# Reading a minibinder's interface with a DUF2141 protein

The surface this binder covers belongs to a DUF2141 domain-containing protein from Sandaracinus amylolyticus. It is a patch of beta strands bearing aromatic, methionine and glycine residues, bordered by loops that mix nonpolar and polar groups.

Target sequence: MVPAVIAVVRGLRSDRGHVRGGLYGSQATFTHGGQEVATCSAAIANGVARCRFESVPAGRFAIGMMHDEDDDTVFDQGFMGIPEEGYGFSRDARGTLGAPSFDSAAFDYDGRSARSLSITMRYGI

Starting design, an 84-residue minibinder: DKEFIKRLAALYAFMFSFLYPNPSPEQVRKMLEDLGDYLAERFGVPKEKVDKLVEEIIKKFEKGEFKSMWDLLEEFAKKFEELL

The two are predicted to dock like this:
Amino acid sequence: MVPAVIAVVRGLRSDRGHVRGGLYGSQATFTHGGQEVATCSAAIANGVARCRFESVPAGRFAIGMMHDEDDDTVFDQGFMGIPEEGYGFSRDARGTLGAPSFDSAAFDYDGRSARSLSITMRYGI
Amino acid sequence: DKEFIKRLAALYAFMFSFLYPNPSPEQVRKMLEDLGDYLAERFGVPKEKVDKLVEEIIKKFEKGEFKSMWDLLEEFAKKFEELL
Repeated sequence: MVPAVIAVVRGLRSDRGHVRGGLYGSQATFTHGGQEVATCSAAIANGVARCRFESVPAGRFAIGMMHDEDDDTVFDQGFMGIPEEGYGFSRDARGTLGAPSFDSAAFDYDGRSARSLSITMRYGI
Repeated sequence: DKEFIKRLAALYAFMFSFLYPNPSPEQVRKMLEDLGDYLAERFGVPKEKVDKLVEEIIKKFEKGEFKSMWDLLEEFAKKFEELL
């Protein structure tokens, strides 16, 4: 069995661009650029993407996903107030707007199985 | 409430890190203006106070005083809370 954590991202509003994801190992690093345990990037087909995080040790993790619809656009073309890019977090841990807590998004991983999770994309606020 | 401001700042930090891994001061300014204008309208904070906060943060960014965009947005959120 090949160890991996796979984010199955659904509800993507277009197949343009890529989904990008971060896997985080603690509350202290959750949403911090550069402190991901692993990252992933995947193309989109028919509103779905499978984003694979490799070399993930056993532990407790949370996933954040975003839809980067315009891979090479200047910031001011795709950012109008609260981000218009799609986002979603593991366990669909969004009771309100914004990023959830690490604990509400977290899941356990054994470090050796193929684990997939479904994440539903949200656009705007 | 203070938790919403923190969650929104964290979302901005998360998304910005993938979109602009090496942002210019103008890109940071536009992000902070968008976030600040939304928060100012939602919480009834005068735009002048938010504009001053944005300028303060941008000056620190230009001086290299932040270790990360997350730290920048954390400081922005905390100081915005002080305006409530």

The binder's first helix lies across the strands, presenting L11, F14, M15, F18 and L19 to them. Its second helix runs beside the target loop around F75 and F79, and W70 on its fourth helix meets target T31 and H32.

All structures and outcomes described here come from computation, with no experimental measurement. Each trial mutates the best design so far and is compared with it.

## Along the first helix

Trial 1 introduces L11S/L19W and is predicted to impair binding severely. In the starting design, binder L11 rests against target Y87, F89 and G98, and binder L19 against target M66. The variant cannot be placed reliably on the target. Serine removes nonpolar surface and tryptophan demands extra room, so either mutation could be responsible.

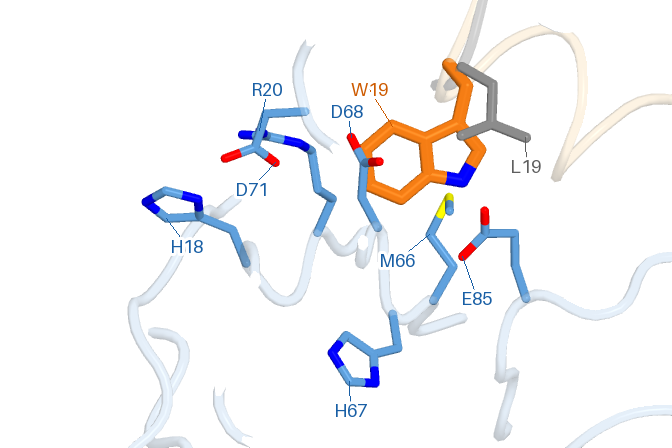
L19W is overlaid on the earlier design's pose, with the old side chain gray, the new one orange, and target residues including R20, M66 and D68 blue. Here and below, any dashes link polar atoms that lie close in one sampled model; the discussion ignores those that don't recur across predictions.

Trial 2, F4L, gives a better predicted binder. Near the start of the first helix, leucine contacts target L97 as phenylalanine does. Elsewhere, binder A10 gains contact with target T31, while binder D34 loses target F79. The smaller side chain may let the helix settle more comfortably, though the contacts offer no clear explanation. F4L is carried forward.

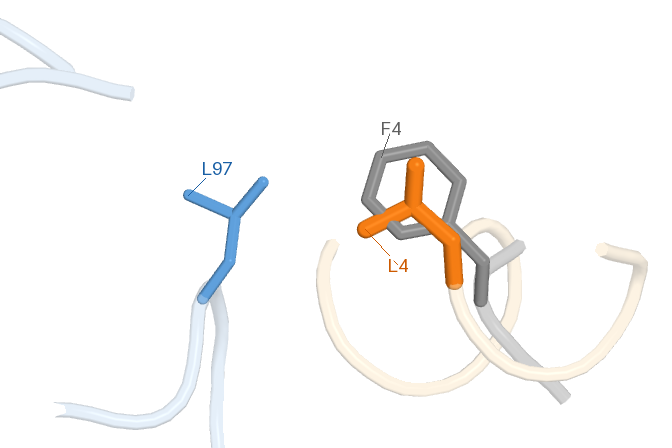
F4L is shown beside target L97.

In trial 3, L19F is strongly disfavored by the calculation. Binder L19 contacts target M66 and D68 in the best design so far, and phenylalanine reaches the same residues. The losses lie at target T31, which gives up its contact with binder A10 and its hydrogen bond with binder W70. Perhaps the larger ring nudges the binder enough to disturb distant interactions.

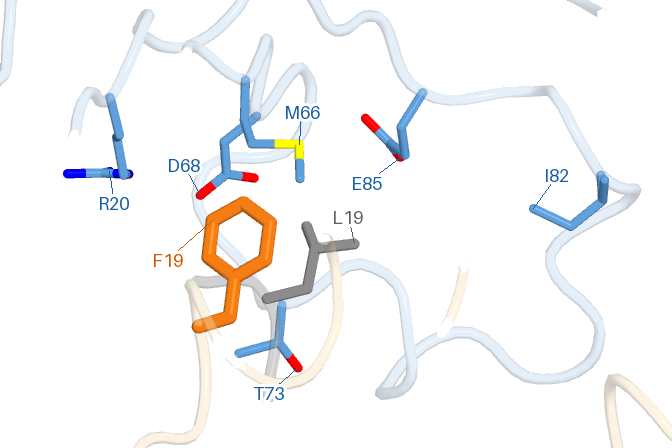
L19F is shown with target R20, M66, D68 and E85.

Trial 4 tests A10R, which is predicted to diminish binding. Alanine sits against target T31, whereas arginine hydrogen-bonds to the backbone of target A99 and P100. Hydrogen bonds are not automatically a gain: here they may fail to repay the cost of immobilizing a long, charged side chain and displacing its water.

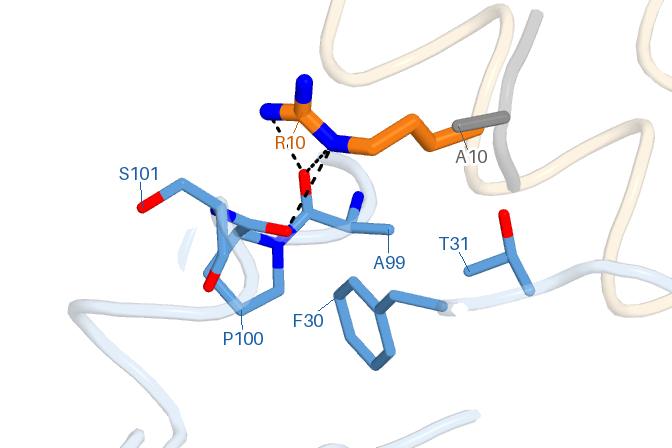
A10R appears with target T31, A99 and P100.

## The first helix and the surrounding loops

Trial 5, R7I/Q27R, yields a far poorer predicted binder. Binder R7 hydrogen-bonds to the backbone of target L97, lies along target G98 and A99, and shares a main-chain hydrogen bond with that alanine. Binder Q27, on the second helix, has no consistent partner in the best design so far. No dependable binding arrangement emerges for the variant. Isoleucine's inability to donate a side-chain hydrogen bond is a plausible cause, but the mutations are not tested separately.

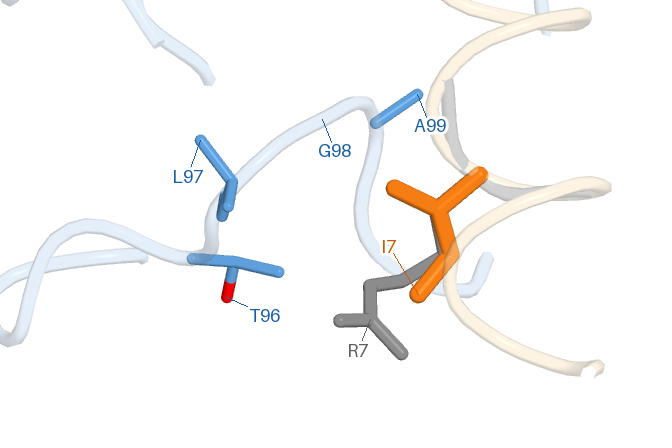
R7I is overlaid on the earlier design's pose beside target T96, L97, G98 and A99.

The pair L11A/A13D in trial 6 is predicted to diminish binding greatly. Alanine shortens the binder side chain that reaches target Y87 and F89, while aspartate adds charge where binder A13 only grazes target T31. The variant's position is uncertain. Both trials that shrink L11 fare badly, suggesting that its bulk matters, although each includes another mutation.

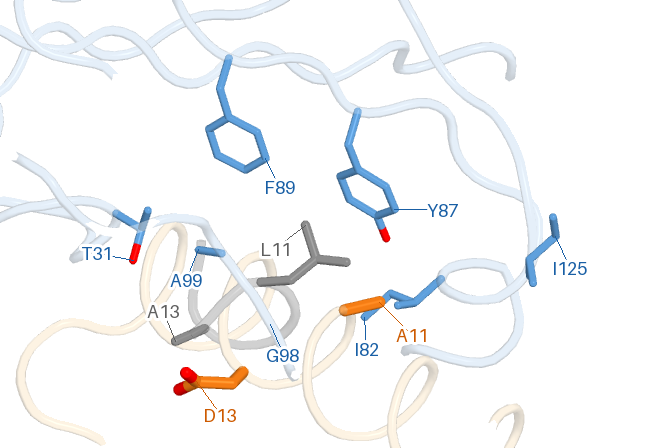
L11A/A13D is shown with target T31, Y87, F89 and G98.

Trial 7 makes the single mutation L8Y, and the calculation strongly disfavors it. Binder L8 contacts target I125, a pairing of aliphatic side chains. With tyrosine there is no trustworthy model of the complex. Its long, rigid ring and polar hydroxyl may both be awkward in this nonpolar spot.

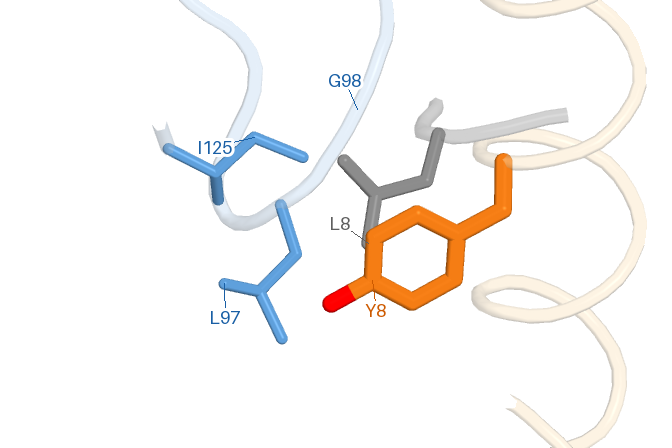
L8Y appears alongside target L97, G98 and I125.

Trial 8 combines A10Y/Y12M and is predicted to improve binding. Binder Y10 only brushes target T31 and A99, where alanine sits against T31. Binder M12 keeps the old tyrosine's contacts with target I82 and P83, and its flexible nonpolar chain may fit that loop better. Meanwhile, binder M15 loses contact with target I82, and binder W70 loses its hydrogen bond to target H32. These contacts do not explain the gain, and neither mutation can be credited alone. Both join F4L in the best design so far.

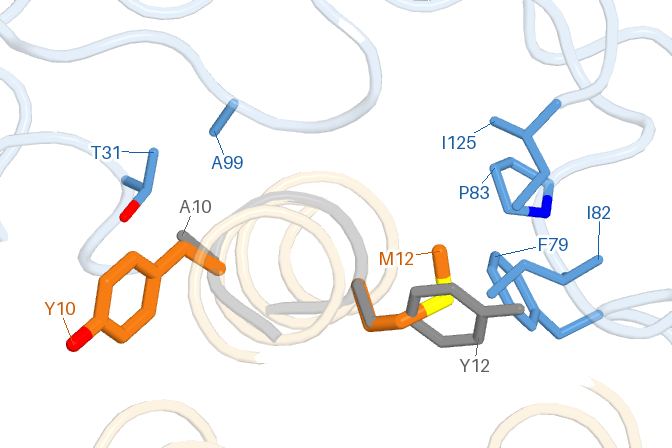
A10Y/Y12M is shown with target T31, I82, P83 and A99.

With A13E/F18V, trial 9 produces a much poorer predicted binder. Binder F18 covers target R20, G21 and M66, and binder A13 lies at the fringe of target T31. The variant has no reliable placement. Because glycine leaves room for a ring to lie close to a strand, valine may leave a gap at target G21; the added glutamate could also contribute.

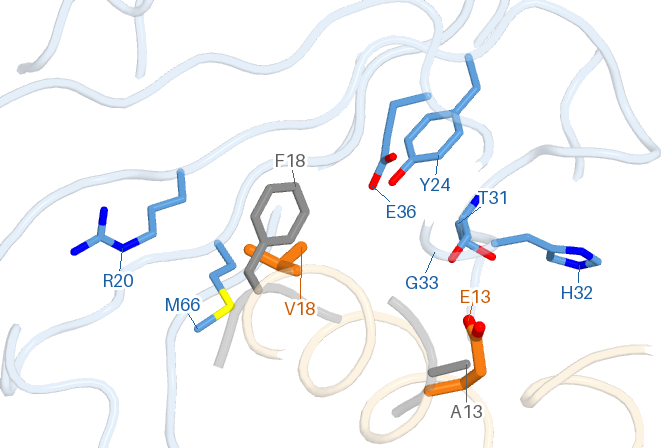
A13E/F18V appears with target R20, Y24, T31 and M66.

In trial 10, M12E is predicted to impair binding sharply. Methionine contacts target I82 and P83, while glutamate meets target F79, M80 and I82 and hydrogen-bonds to the M80 backbone. The binder shifts: its L4 moves from target L97 to I125, its E3 picks up target L97, and its R7 trades hydrogen bonds with target L97 and A99 for the backbone of target T96. A site that accepts tyrosine and methionine seems to accommodate a charge only by rearranging the interface.

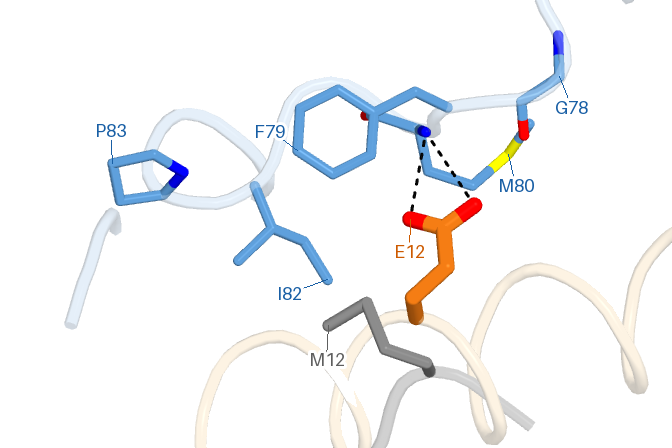
M12E is shown with target F79, M80, I82 and P83.

## The fourth helix and the target's T31–H32 loop

Trial 11, L4I/W70L, is heavily disfavored by the calculation. In the best design so far, binder L4 contacts target L97, while binder W70 lies against target T31 and H32 and hydrogen-bonds to T31. The variant's contacts are too uncertain to read. Leucine has neither tryptophan's broad ring nor its NH donor, although isoleucine's branching near the backbone could also unsettle the first helix.

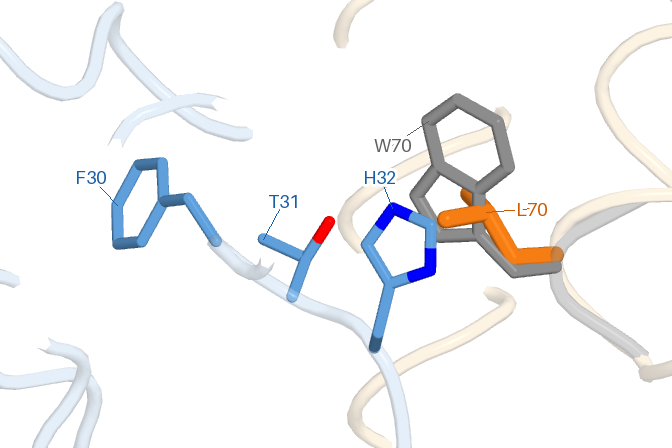
W70L is overlaid on the earlier design's pose next to target F30, T31 and H32.

Trial 12 pairs R42H/W70F and gives a far poorer predicted binder. On the second helix, histidine loses binder R42's faint contact with target L97. Binder F70 still meets target H32, but the contact and hydrogen bond with target T31 disappear, and binder M15 loses target Y87. This suggests that an aromatic ring alone is insufficient at position 70, with the caveat that R42H is also present.

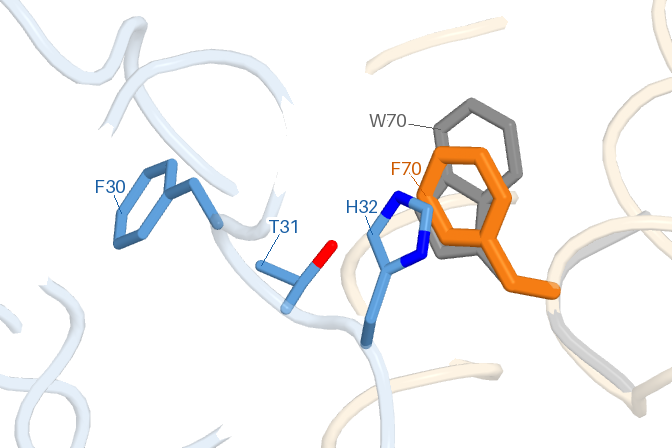
W70F is shown beside target F30, T31 and H32.

In trial 13, Y38L/W70A is predicted to diminish binding greatly. Binder Y38, on the second helix, rests on target I82 and I125, which leucine scarcely reaches. Binder A70 retains target H32 but loses T31. Binder K30 and D34 gain contact with target M80, and binder L19 exchanges target D68 for E85. The new contacts apparently cannot compensate for trimming both aromatic side chains.

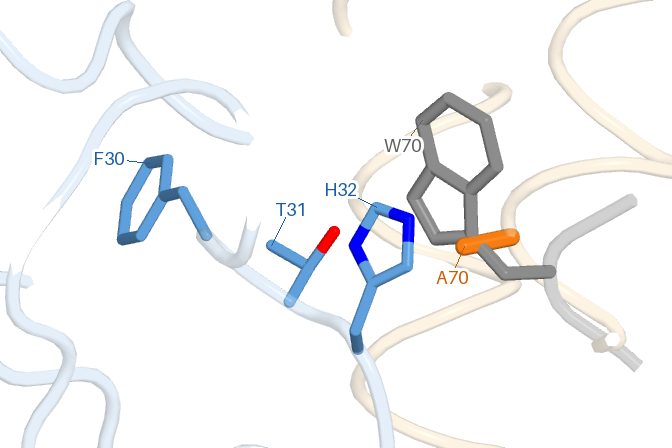
W70A appears with target F30, T31 and H32.

## The central strands and the rim

Trial 14 introduces F18Q/Y38W, which the calculation strongly disfavors. Binder Q18 keeps target M66 and forms a hydrogen bond to target E36, but lacks phenylalanine's contacts with target R20 and G21. Binder W38 keeps target I125 and loses I82, while binder F14 loses target M66. The polar interaction may be poor compensation for the lost packing, though the cost cannot be assigned to either mutation.

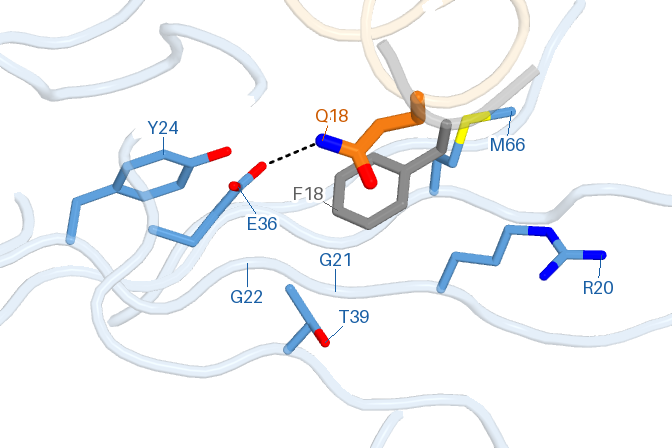
F18Q is shown with target R20, G21, E36 and M66.

R7V/L19A, in trial 15, makes a much poorer predicted binder. Valine replaces the arginine that hydrogen-bonds to the target L97 backbone, and alanine shortens the leucine that meets target M66 and D68. No convincing complex is obtained. The pair may loosen both ends of the first helix at once.

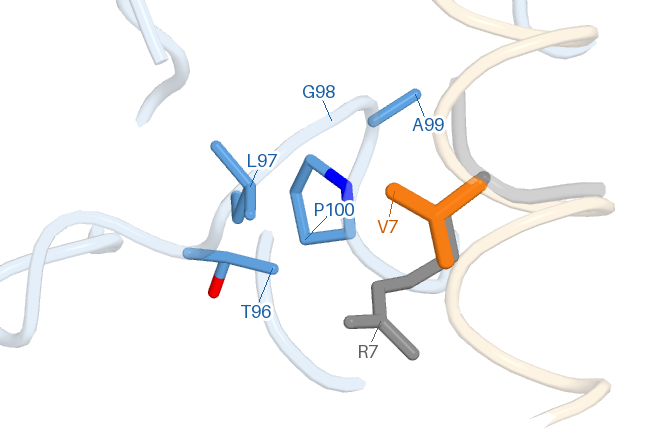
R7V is overlaid on the earlier design's pose near target L97, G98 and A99.

Trial 16 tests S17I/Y20K and is predicted to impair binding severely. Binder S17 only skims target G33 and E36, and binder Y20, in the loop after the first helix, lightly meets target F75. The variant cannot be positioned with confidence, which such marginal contacts do not explain. Crowding by isoleucine or a disturbance of the binder's own fold are possibilities.

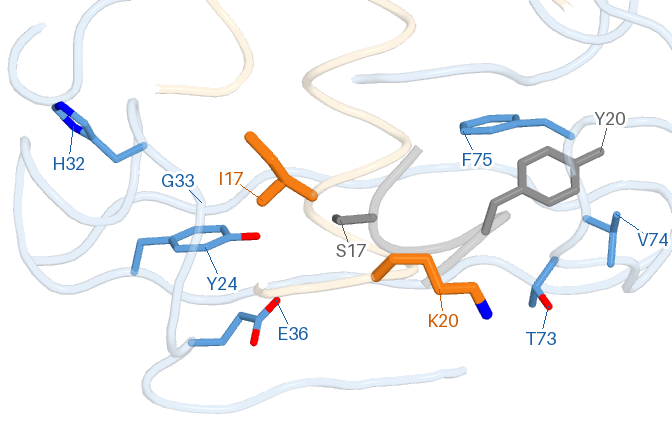
S17I/Y20K appears with target Y24, G33, E36 and F75.

In trial 17, W70D alone is predicted to diminish binding greatly. Aspartate contacts and hydrogen-bonds to target H32, but tryptophan's interactions with target T31 are gone. Farther away, binder R7 switches a hydrogen bond from the backbone of target L97 to that of A99 and loses its packing against A99, while binder L8 loses target I125. This trial isolates position 70 and suggests that a small, charged group cannot substitute for the indole ring.

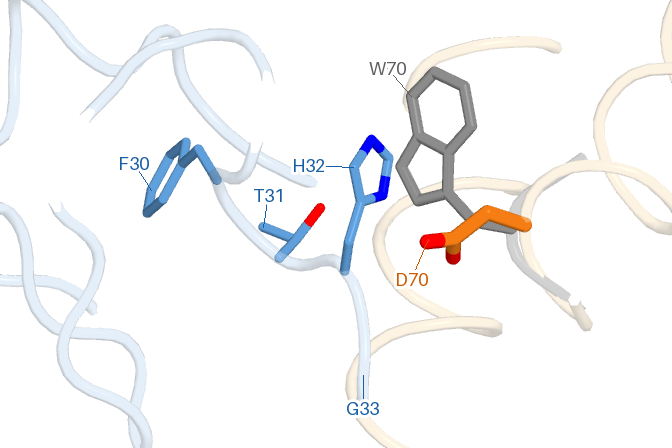
W70D is shown with target F30, T31, H32 and G33.

Trial 18, L8Q, is strongly disfavored by the calculation. Leucine's partner is target I125, while the glutamine variant has no dependable placement. Glutamine is close to leucine in size, so burying its polar amide is a likely cost. Together with L8Y, this points to a site suited to a medium, wholly nonpolar side chain.

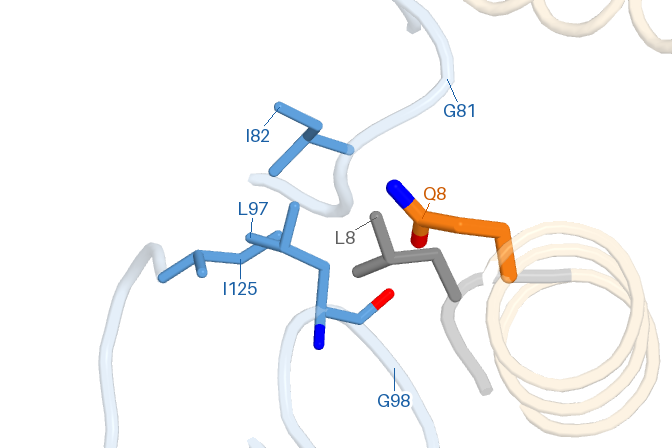
L8Q appears with target I82, L97 and I125.

Trial 19 combines M15F/F18E and gives a far poorer predicted binder. Binder M15 lies among target M66, E85 and Y87, next to binder F18 on target R20, G21 and M66. How the variant would sit is unresolved. A rigid ring may not fit methionine's space, and glutamate brings charge to a largely nonpolar contact, even with target R20 nearby.

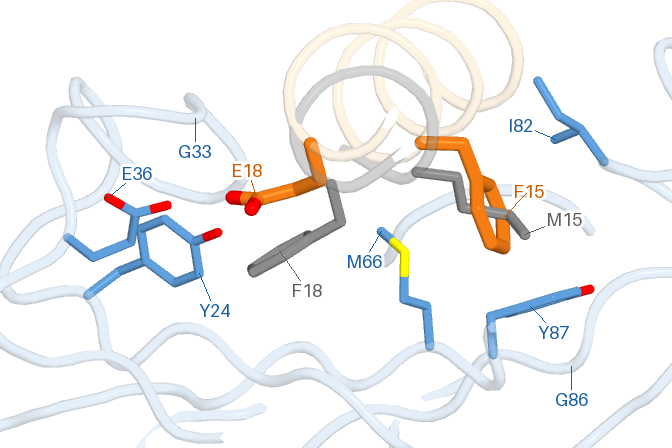
M15F/F18E is shown with target Y24, E36, M66 and Y87.

## The whole interface

The overall best design comes from trial 8 and carries F4L/A10Y/Y12M. It is a far better predicted binder than the starting design, and its interface is modelled with confidence.

Final sequence: DKELIKRLAYLMAFMFSFLYPNPSPEQVRKMLEDLGDYLAERFGVPKEKVDKLVEEIIKKFEKGEFKSMWDLLEEFAKKFEELL

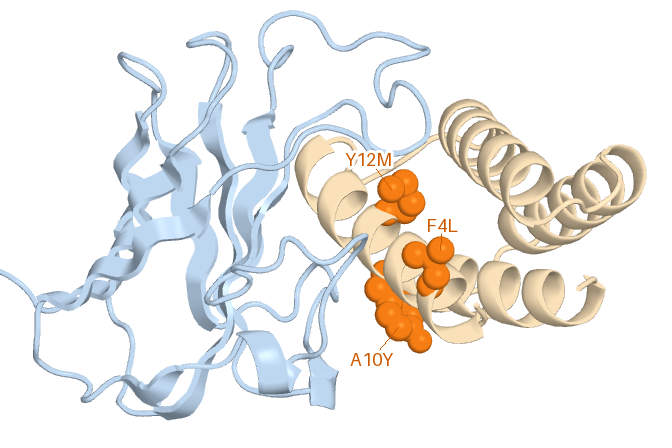
The final complex shows the target in pale blue and the binder in pale orange, with the F4L/A10Y/Y12M side chains as orange spheres.

The predictions favor a nonpolar helix face spread over the target's strands. Binder L11 meets target P83, Y87, F89 and G98, while binder F14, never mutated here, covers target Y24, T31, G64 to M66 and F89. Binder M15, F18 and L19 surround target M66. The favored pattern is leucine at 11 and 19, flexible methionine at 15 and an aromatic ring at 18, although the evidence for 11, 15 and 18 comes only from paired mutations.

Around this center, the calculation favors binder L8 against target I125 and binder W70 against target T31 and H32. Paired trials also support keeping binder R7 for hydrogen bonding to the target L97 backbone, and binder Y38 against target I82 and I125. Leucine is preferred to phenylalanine at binder position 4, and Y10 and M12 are favored as a pair.

The predictions argue against polar groups at binder position 8, a larger ring at 19, arginine at 10, and acidic residues at 12 or 70. Across this surface, they favor preserving well-fitted nonpolar contacts over exchanging them for new hydrogen bonds.